Interviewer: The target is FAD assembly factor SdhE from Fusobacteriales: MKGWIEEYAILRKFIEKYCEEQDKNRLIEILNMKDRFLFKYFVNEFSKLKILNKMTEEELKEYKEKIMIYI

The starting antibody Fv, numbered sequentially along each chain, is: VH: QVQLVQSGAEVKKPGSSVKVSCKASGYTFTNLFLSWVRQAPGQGLEYLGIIAAGDGEKNYNEKFKGRVTITADKSTSTAYMELSSLRSEDTAVYYCARLHLFTLKGSKEKDVWGQGTMVTVSS VL: DVVMTQSPLSLPVTLGQPASISCRSSQSVRYGERLTLLYWFQQRPGQSPRRLIYEVSNRDSGVPDRFSGSGSGTDFTLKISRVEAEDVGVYYCMQGTVYSVTFGQGTKLEIK

Designer: All structures and binding outcomes here are computed predictions, not measurements.

Interviewer: The first candidate has tryptophan in place of VH Glu57, alanine in place of VH Leu101 and asparagine in place of VL Tyr99. What is the predicted effect on binding?

Designer: Decline, and a large one. Originally, Glu57 forms a salt bridge with target Lys40 and rests against target Phe37, while Leu101 contacts target Tyr41 and Tyr99 hydrogen-bonds to target Asp35. The candidate cannot be placed reliably, so its contacts are unknown and no single substitution takes the blame. The starting design remains our reference, the best so far.

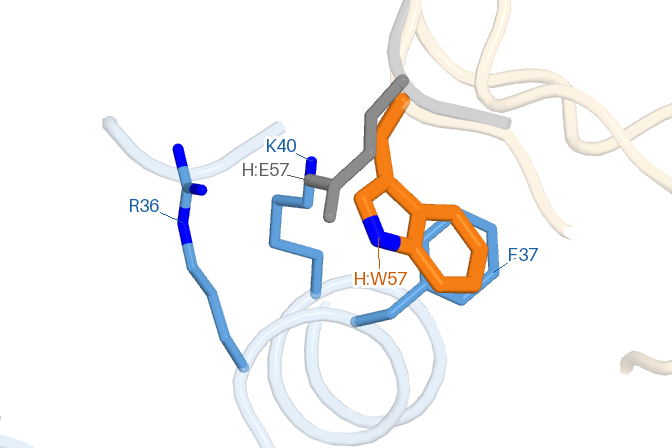
Tryptophan in place of VH Glu57, overlaid on the earlier pose, with the old side chain gray, the new one orange and target Arg36, Phe37 and Lys40 blue. Throughout, dashed lines are the polar contacts of just the one model drawn; the description keeps to bonds found in a majority of the models.

Interviewer: Suppose histidine goes in place of VL Arg34. What happens to binding?

Designer: It likely improves. Like arginine, this CDR-L1 histidine lies against target Asn25 and Glu29, with a backbone hydrogen bond to the latter. It adds a second hydrogen bond there and touches target Arg26, while VL Glu33 no longer sits near Glu29's like charge. Better polar pairing plausibly explains the gain. This becomes the reference.

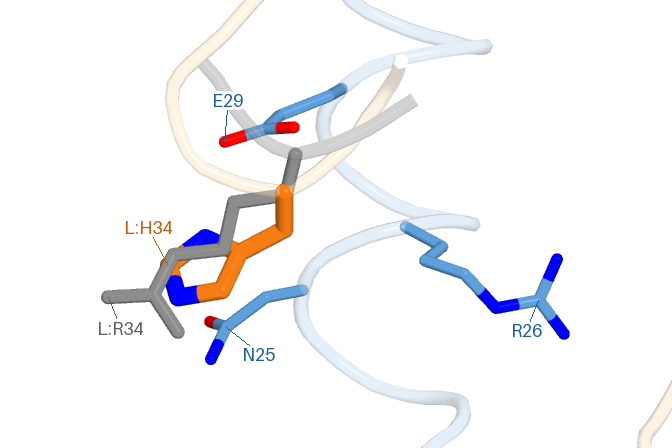
Histidine in place of VL Arg34, with target Asn25, Arg26 and Glu29.

Interviewer: Is a candidate with leucine in place of VH Glu57 predicted to bind more strongly?

Designer: No, it appears far weaker, so the reference stands. Leucine keeps this CDR-H2 position against target Phe37 but cannot form the salt bridge to target Lys40. VH Ala52 also loses its contact with that ring. The charge seems to supply something hydrophobic contact cannot replace.

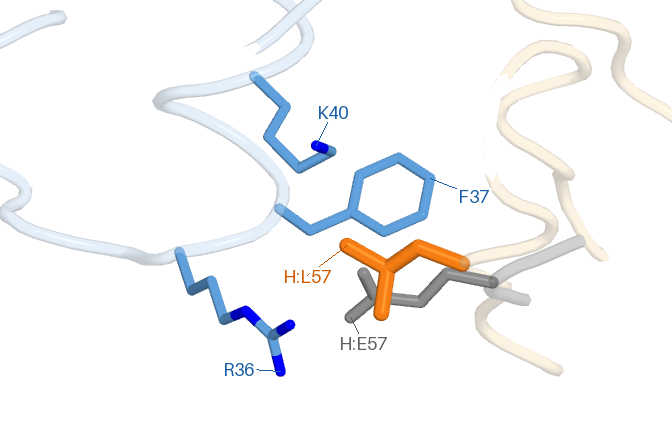
Leucine in place of VH Glu57, with target Arg36, Phe37 and Lys40.

Interviewer: Take leucine in place of VH Lys105, lysine in place of VL Glu33 and alanine in place of VL Leu35. Is affinity intact?

Designer: No, predicted affinity drops. VH position 105 gives up contact with target Gln22 and a backbone hydrogen bond to target Asp23, now simply resting against the latter. Both VL positions keep their backbone bonds to target Glu29, but the small alanine loses leucine's packing against target Glu29 and Ile30. Either loss could matter, despite new contacts from VH Leu104. The reference is unchanged.

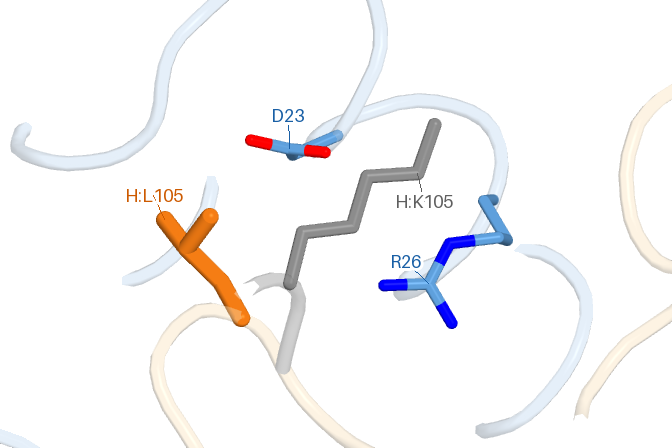
Leucine in place of VH Lys105, with target Asp23 and Arg26 and the old binder overlaid on the new pose.

Interviewer: Give me a verdict on the predicted effect of phenylalanine in place of VH Leu101.

Designer: Improvement. In the reference, this CDR-H3 leucine offers target Tyr41 only a backbone hydrogen bond. Phenylalanine keeps it and also packs against the tyrosine, suggesting that an aromatic partner suits that spot. Elsewhere, VH Arg98 gains a salt bridge to target Glu45, and VL Leu37 and Val98 reach target Met33 and Tyr41, respectively. This is the new reference.

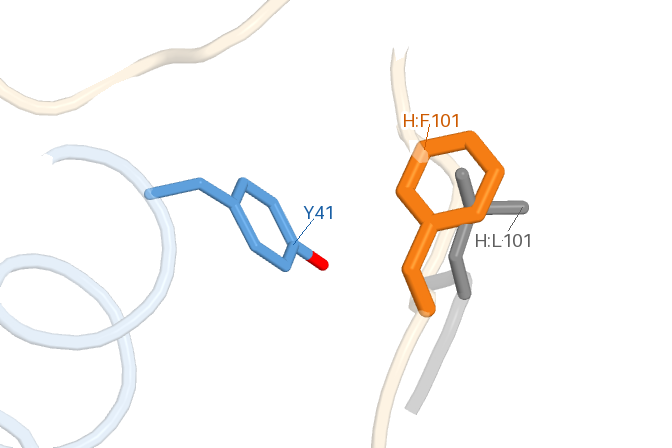
Phenylalanine in place of VH Leu101, with target Tyr41.

Interviewer: Suppose VH takes lysine in place of Arg98, tryptophan in place of Phe101 and isoleucine in place of Leu104. What happens?

Designer: Probably little change in binding, so the reference stays. Tryptophan preserves both interactions with target Tyr41, as another aromatic might. Lysine loses the salt bridge to target Glu45, isoleucine keeps target Asp23 and Leu49 but loses Leu27, and VH Tyr27 leaves target Lys48. In combination, these losses appear tolerable.

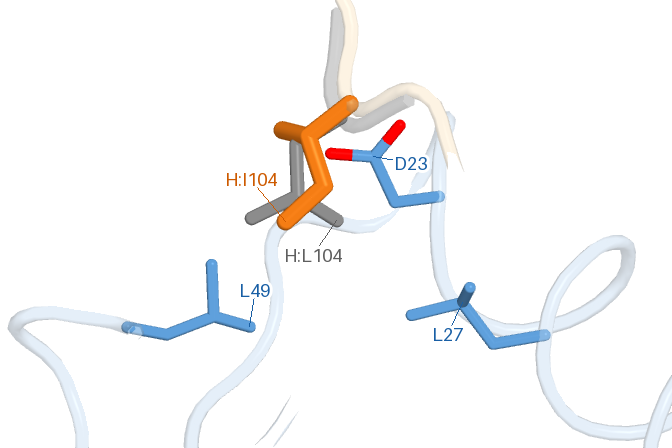
Isoleucine in place of VH Leu104, with target Asp23, Leu27 and Leu49.

Interviewer: Is stronger binding predicted with valine in place of VH Leu104, lysine in place of VL Gly32 and tyrosine in place of VL Leu35?

Designer: No, it appears weaker. Valine retains leucine's partners, lysine settles against target Glu29, and tyrosine extends to target Met33, which VL Leu37 stops touching. The ring may displace that neighbour, but the contacts are mostly gains and do not clearly explain the decline. The reference holds.

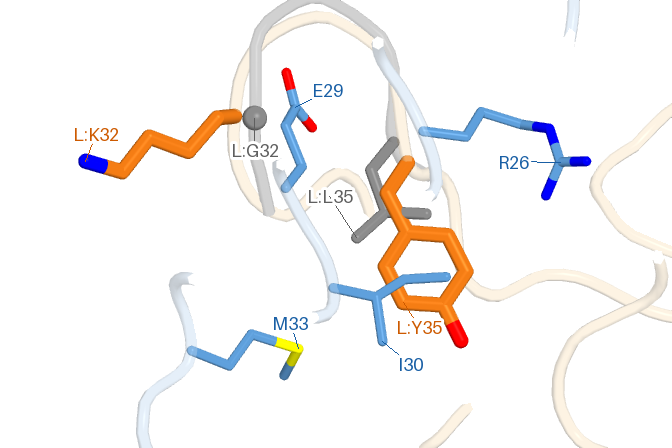
Tyrosine in place of VL Leu35 and lysine in place of VL Gly32, with target Arg26, Glu29, Ile30 and Met33.

Interviewer: Does arginine in place of VL Leu35 leave affinity intact?

Designer: No, modelled affinity drops sharply. Arginine touches target Arg26 and Ile30 but loses both the packing and the backbone hydrogen bond with target Glu29. VL Leu37 again loses target Met33. A long, charged side chain probably fits poorly where a compact hydrophobic one sits, so leucine stays.

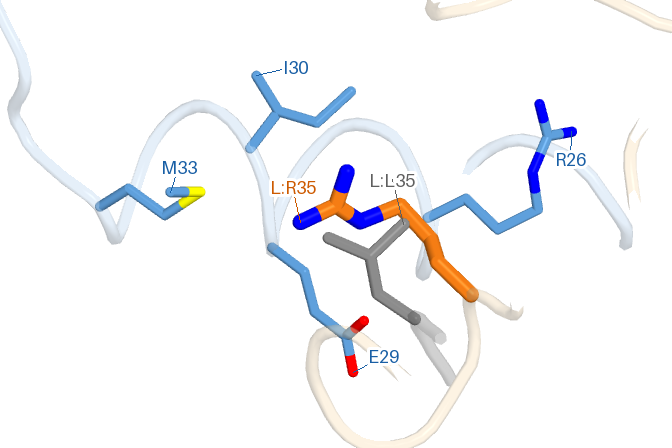
Arginine in place of VL Leu35, with target Arg26, Glu29, Ile30 and Met33.

Interviewer: What is the prediction for serine in place of VH Asn31, with arginine in place of both VL Tyr31 and VL Tyr99?

Designer: Improvement. In CDR-L3, Arg99 turns a hydrogen bond with target Asp35 into a salt bridge. In CDR-H1, Ser31 keeps the backbone hydrogen bond to target Asn44 and adds one to target Lys48. VL Arg31 lies against target Met33, as tyrosine does, and VH Glu109 is no longer near the like charge of target Glu45. Better charge matching may help, though no substitution is isolated. All three enter the reference.

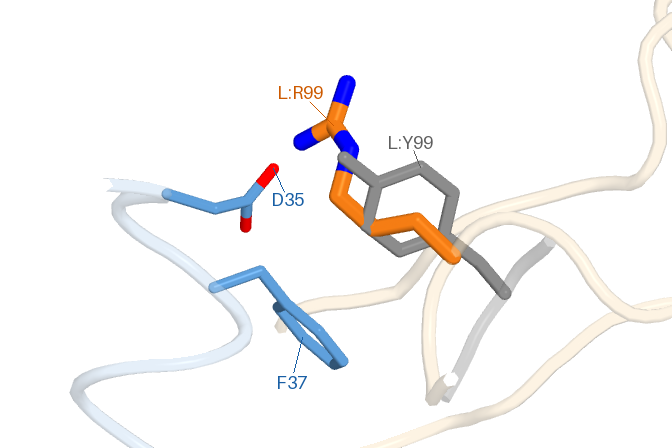
Arginine in place of VL Tyr99, with target Asp35 and Phe37.

Interviewer: Suppose phenylalanine goes in place of VL Leu35. How does binding respond?

Designer: It probably weakens greatly. The ring keeps leucine's contacts with target Glu29 and Ile30 and adds Met33, while target Phe37 loses VL Arg99 and gains VH Ala52. That hardly explains so large a decline, although a shape mismatch would fit the other results at this position. The reference keeps leucine.

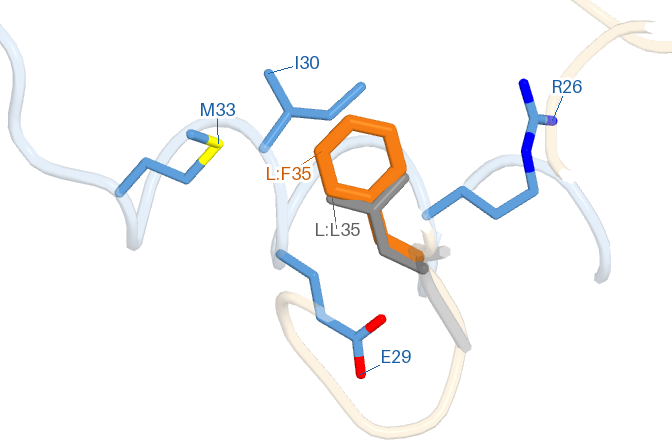
Phenylalanine in place of VL Leu35, with target Arg26, Glu29, Ile30 and Met33.

Interviewer: Is alanine in place of VH Lys58 predicted to strengthen binding?

Designer: No, it appears comparable. Lysine only grazes target Phe37 and alanine makes no consistent contact, so this CDR-H2 side chain probably contributes little. Shifts elsewhere, including a salt bridge from VH Glu57 to target Arg36, bring no clear benefit. The reference is unchanged.

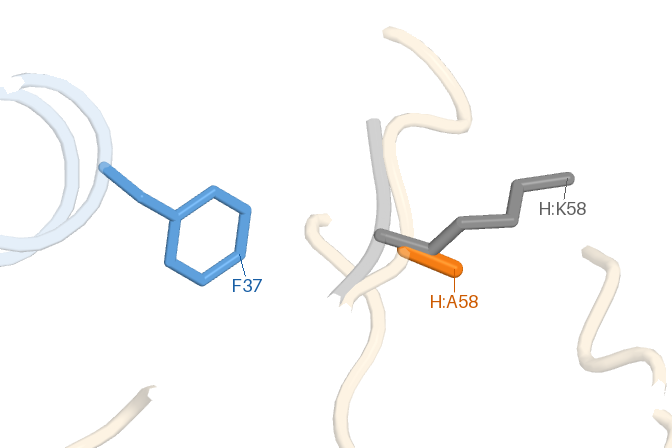
Alanine in place of VH Lys58, with target Phe37.

Interviewer: Does affinity hold with glutamate in place of VH Ser31, asparagine in place of VL Glu33 and aspartate in place of VL Glu55?

Designer: Yes, predicted affinity is about the same. Glutamate keeps the backbone hydrogen bonds to target Asn44 and Lys48 and adds packing against the latter. Asparagine keeps the backbone bond to target Glu29, and aspartate preserves the salt bridge to target Arg26. Retaining these polar links plausibly explains the tolerance. None is carried forward.

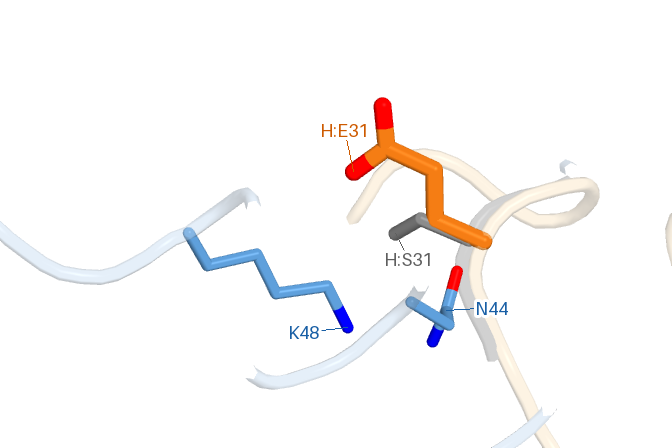
Glutamate in place of VH Ser31, with target Asn44 and Lys48.

Interviewer: What is predicted for arginine in place of VH Lys105, tyrosine in place of VL His34 and asparagine in place of VL Thr97?

Designer: Decline, a steep one. Despite its matching charge, arginine loses lysine's contacts with target Gln22 and Asp23, and nearby VH Phe102 loses target Leu27 and Glu45. Tyrosine lacks histidine's extra hydrogen bond to target Glu29. VL position 97 only skims the target either way. The first two substitutions look more suspect, but cannot be separated. The reference stands.

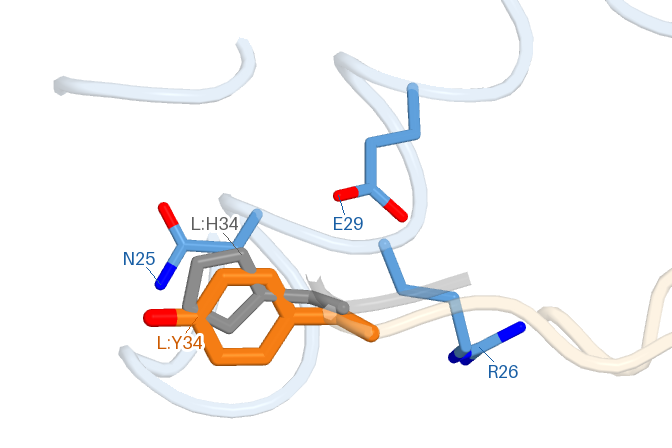
Tyrosine in place of VL His34, with target Asn25, Arg26 and Glu29.

Interviewer: Suppose VH carries tyrosine in place of Phe33, valine in place of Asn59 and leucine in place of His100. What follows?

Designer: Binding likely improves. The CDR-H1 tyrosine stays against target Phe37, Tyr41 and Asn44, gives up Lys40, and hydrogen-bonds to the Tyr41 backbone, which phenylalanine's side chain cannot do. Valine offers target Phe37 a more hydrophobic neighbour, while leucine, like histidine, makes only glancing contact. Some packing disappears elsewhere, and the credit belongs to the set, which joins the reference.

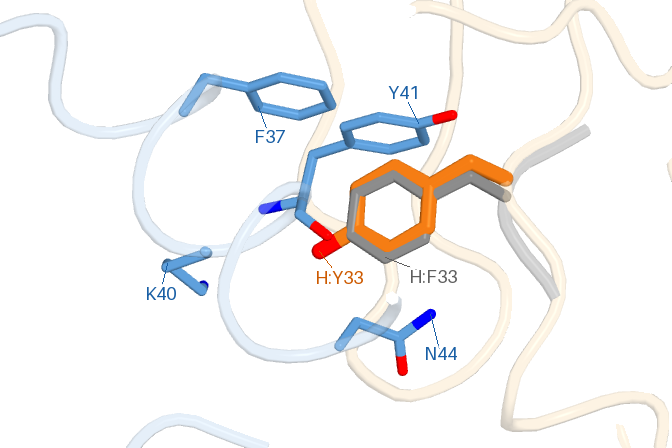
Tyrosine in place of VH Phe33, with target Phe37, Lys40, Tyr41 and Asn44.

Interviewer: Is binding predicted to be stronger with asparagine in place of both VH Ser31 and VH Val59, plus proline in place of VH Lys105?

Designer: No, it appears weaker. VH Asn31 lacks the backbone hydrogen bond to target Lys48, and VH Asn59 returns a polar group beside target Phe37. Proline touches target Asp23 and Leu27 but loses the Gln22 contact and the backbone bond to Asp23, perhaps because it constrains the loop and lacks an amide hydrogen. Any of these could contribute, and the reference holds.

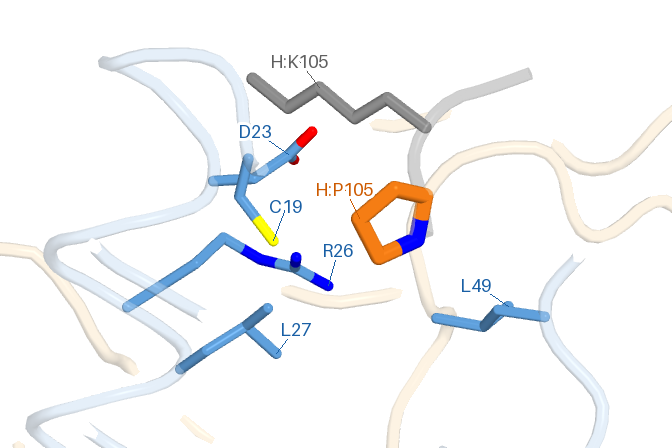
Proline in place of VH Lys105, with target Asp23, Arg26 and Leu27 and the old binder overlaid on the new pose.

Interviewer: Which candidate ranks best overall?

Designer: The one with VH Ser31, Tyr33, Val59, Leu100 and Phe101, and VL Arg31, His34 and Arg99. Its interface is modelled with confidence, and its predicted binding is far better than the starting design's: VH: QVQLVQSGAEVKKPGSSVKVSCKASGYTFTSLYLSWVRQAPGQGLEYLGIIAAGDGEKVYNEKFKGRVTITADKSTSTAYMELSSLRSEDTAVYYCARLLFFTLKGSKEKDVWGQGTMVTVSS VL: DVVMTQSPLSLPVTLGQPASISCRSSQSVRRGEHLTLLYWFQQRPGQSPRRLIYEVSNRDSGVPDRFSGSGSGTDFTLKISRVEAEDVGVYYCMQGTVRSVTFGQGTKLEIK

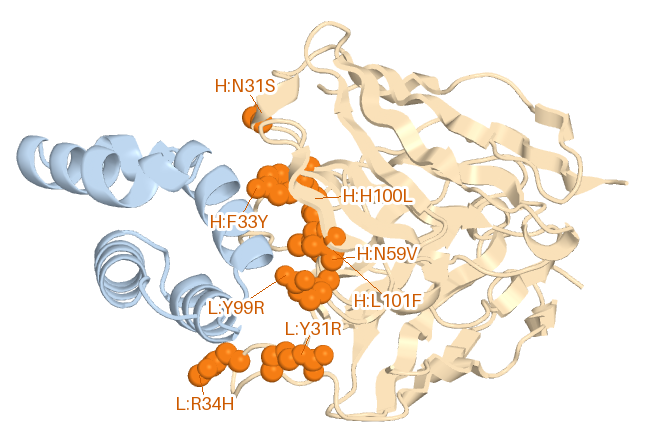
The final complex, with the target pale blue, the binder pale orange and side chains that differ from the start as orange spheres.

Interviewer: What does this target want from a binder?

Designer: The predictions favor aromatic and hydrophobic side chains against its helices: VH Tyr33 and Phe101 at target Tyr41, VH Ile50 and Val59 at target Phe37, and VH Phe102 and Leu104 around target Leu27. They also favor complementary charges, most clearly VH Glu57 opposite target Lys40, along with an acid at VL position 55 for target Arg26 and possibly VL Arg99 for target Asp35.

Around target Glu29 and Ile30, they favor a hydrogen-bonding histidine at VL position 34 and a compact leucine at 35. They argue against aromatic or charged replacements for that leucine, against a hydrophobic replacement for VH Glu57 and, less certainly, against changing VH Lys105. Extra contact alone does not guarantee better predicted binding.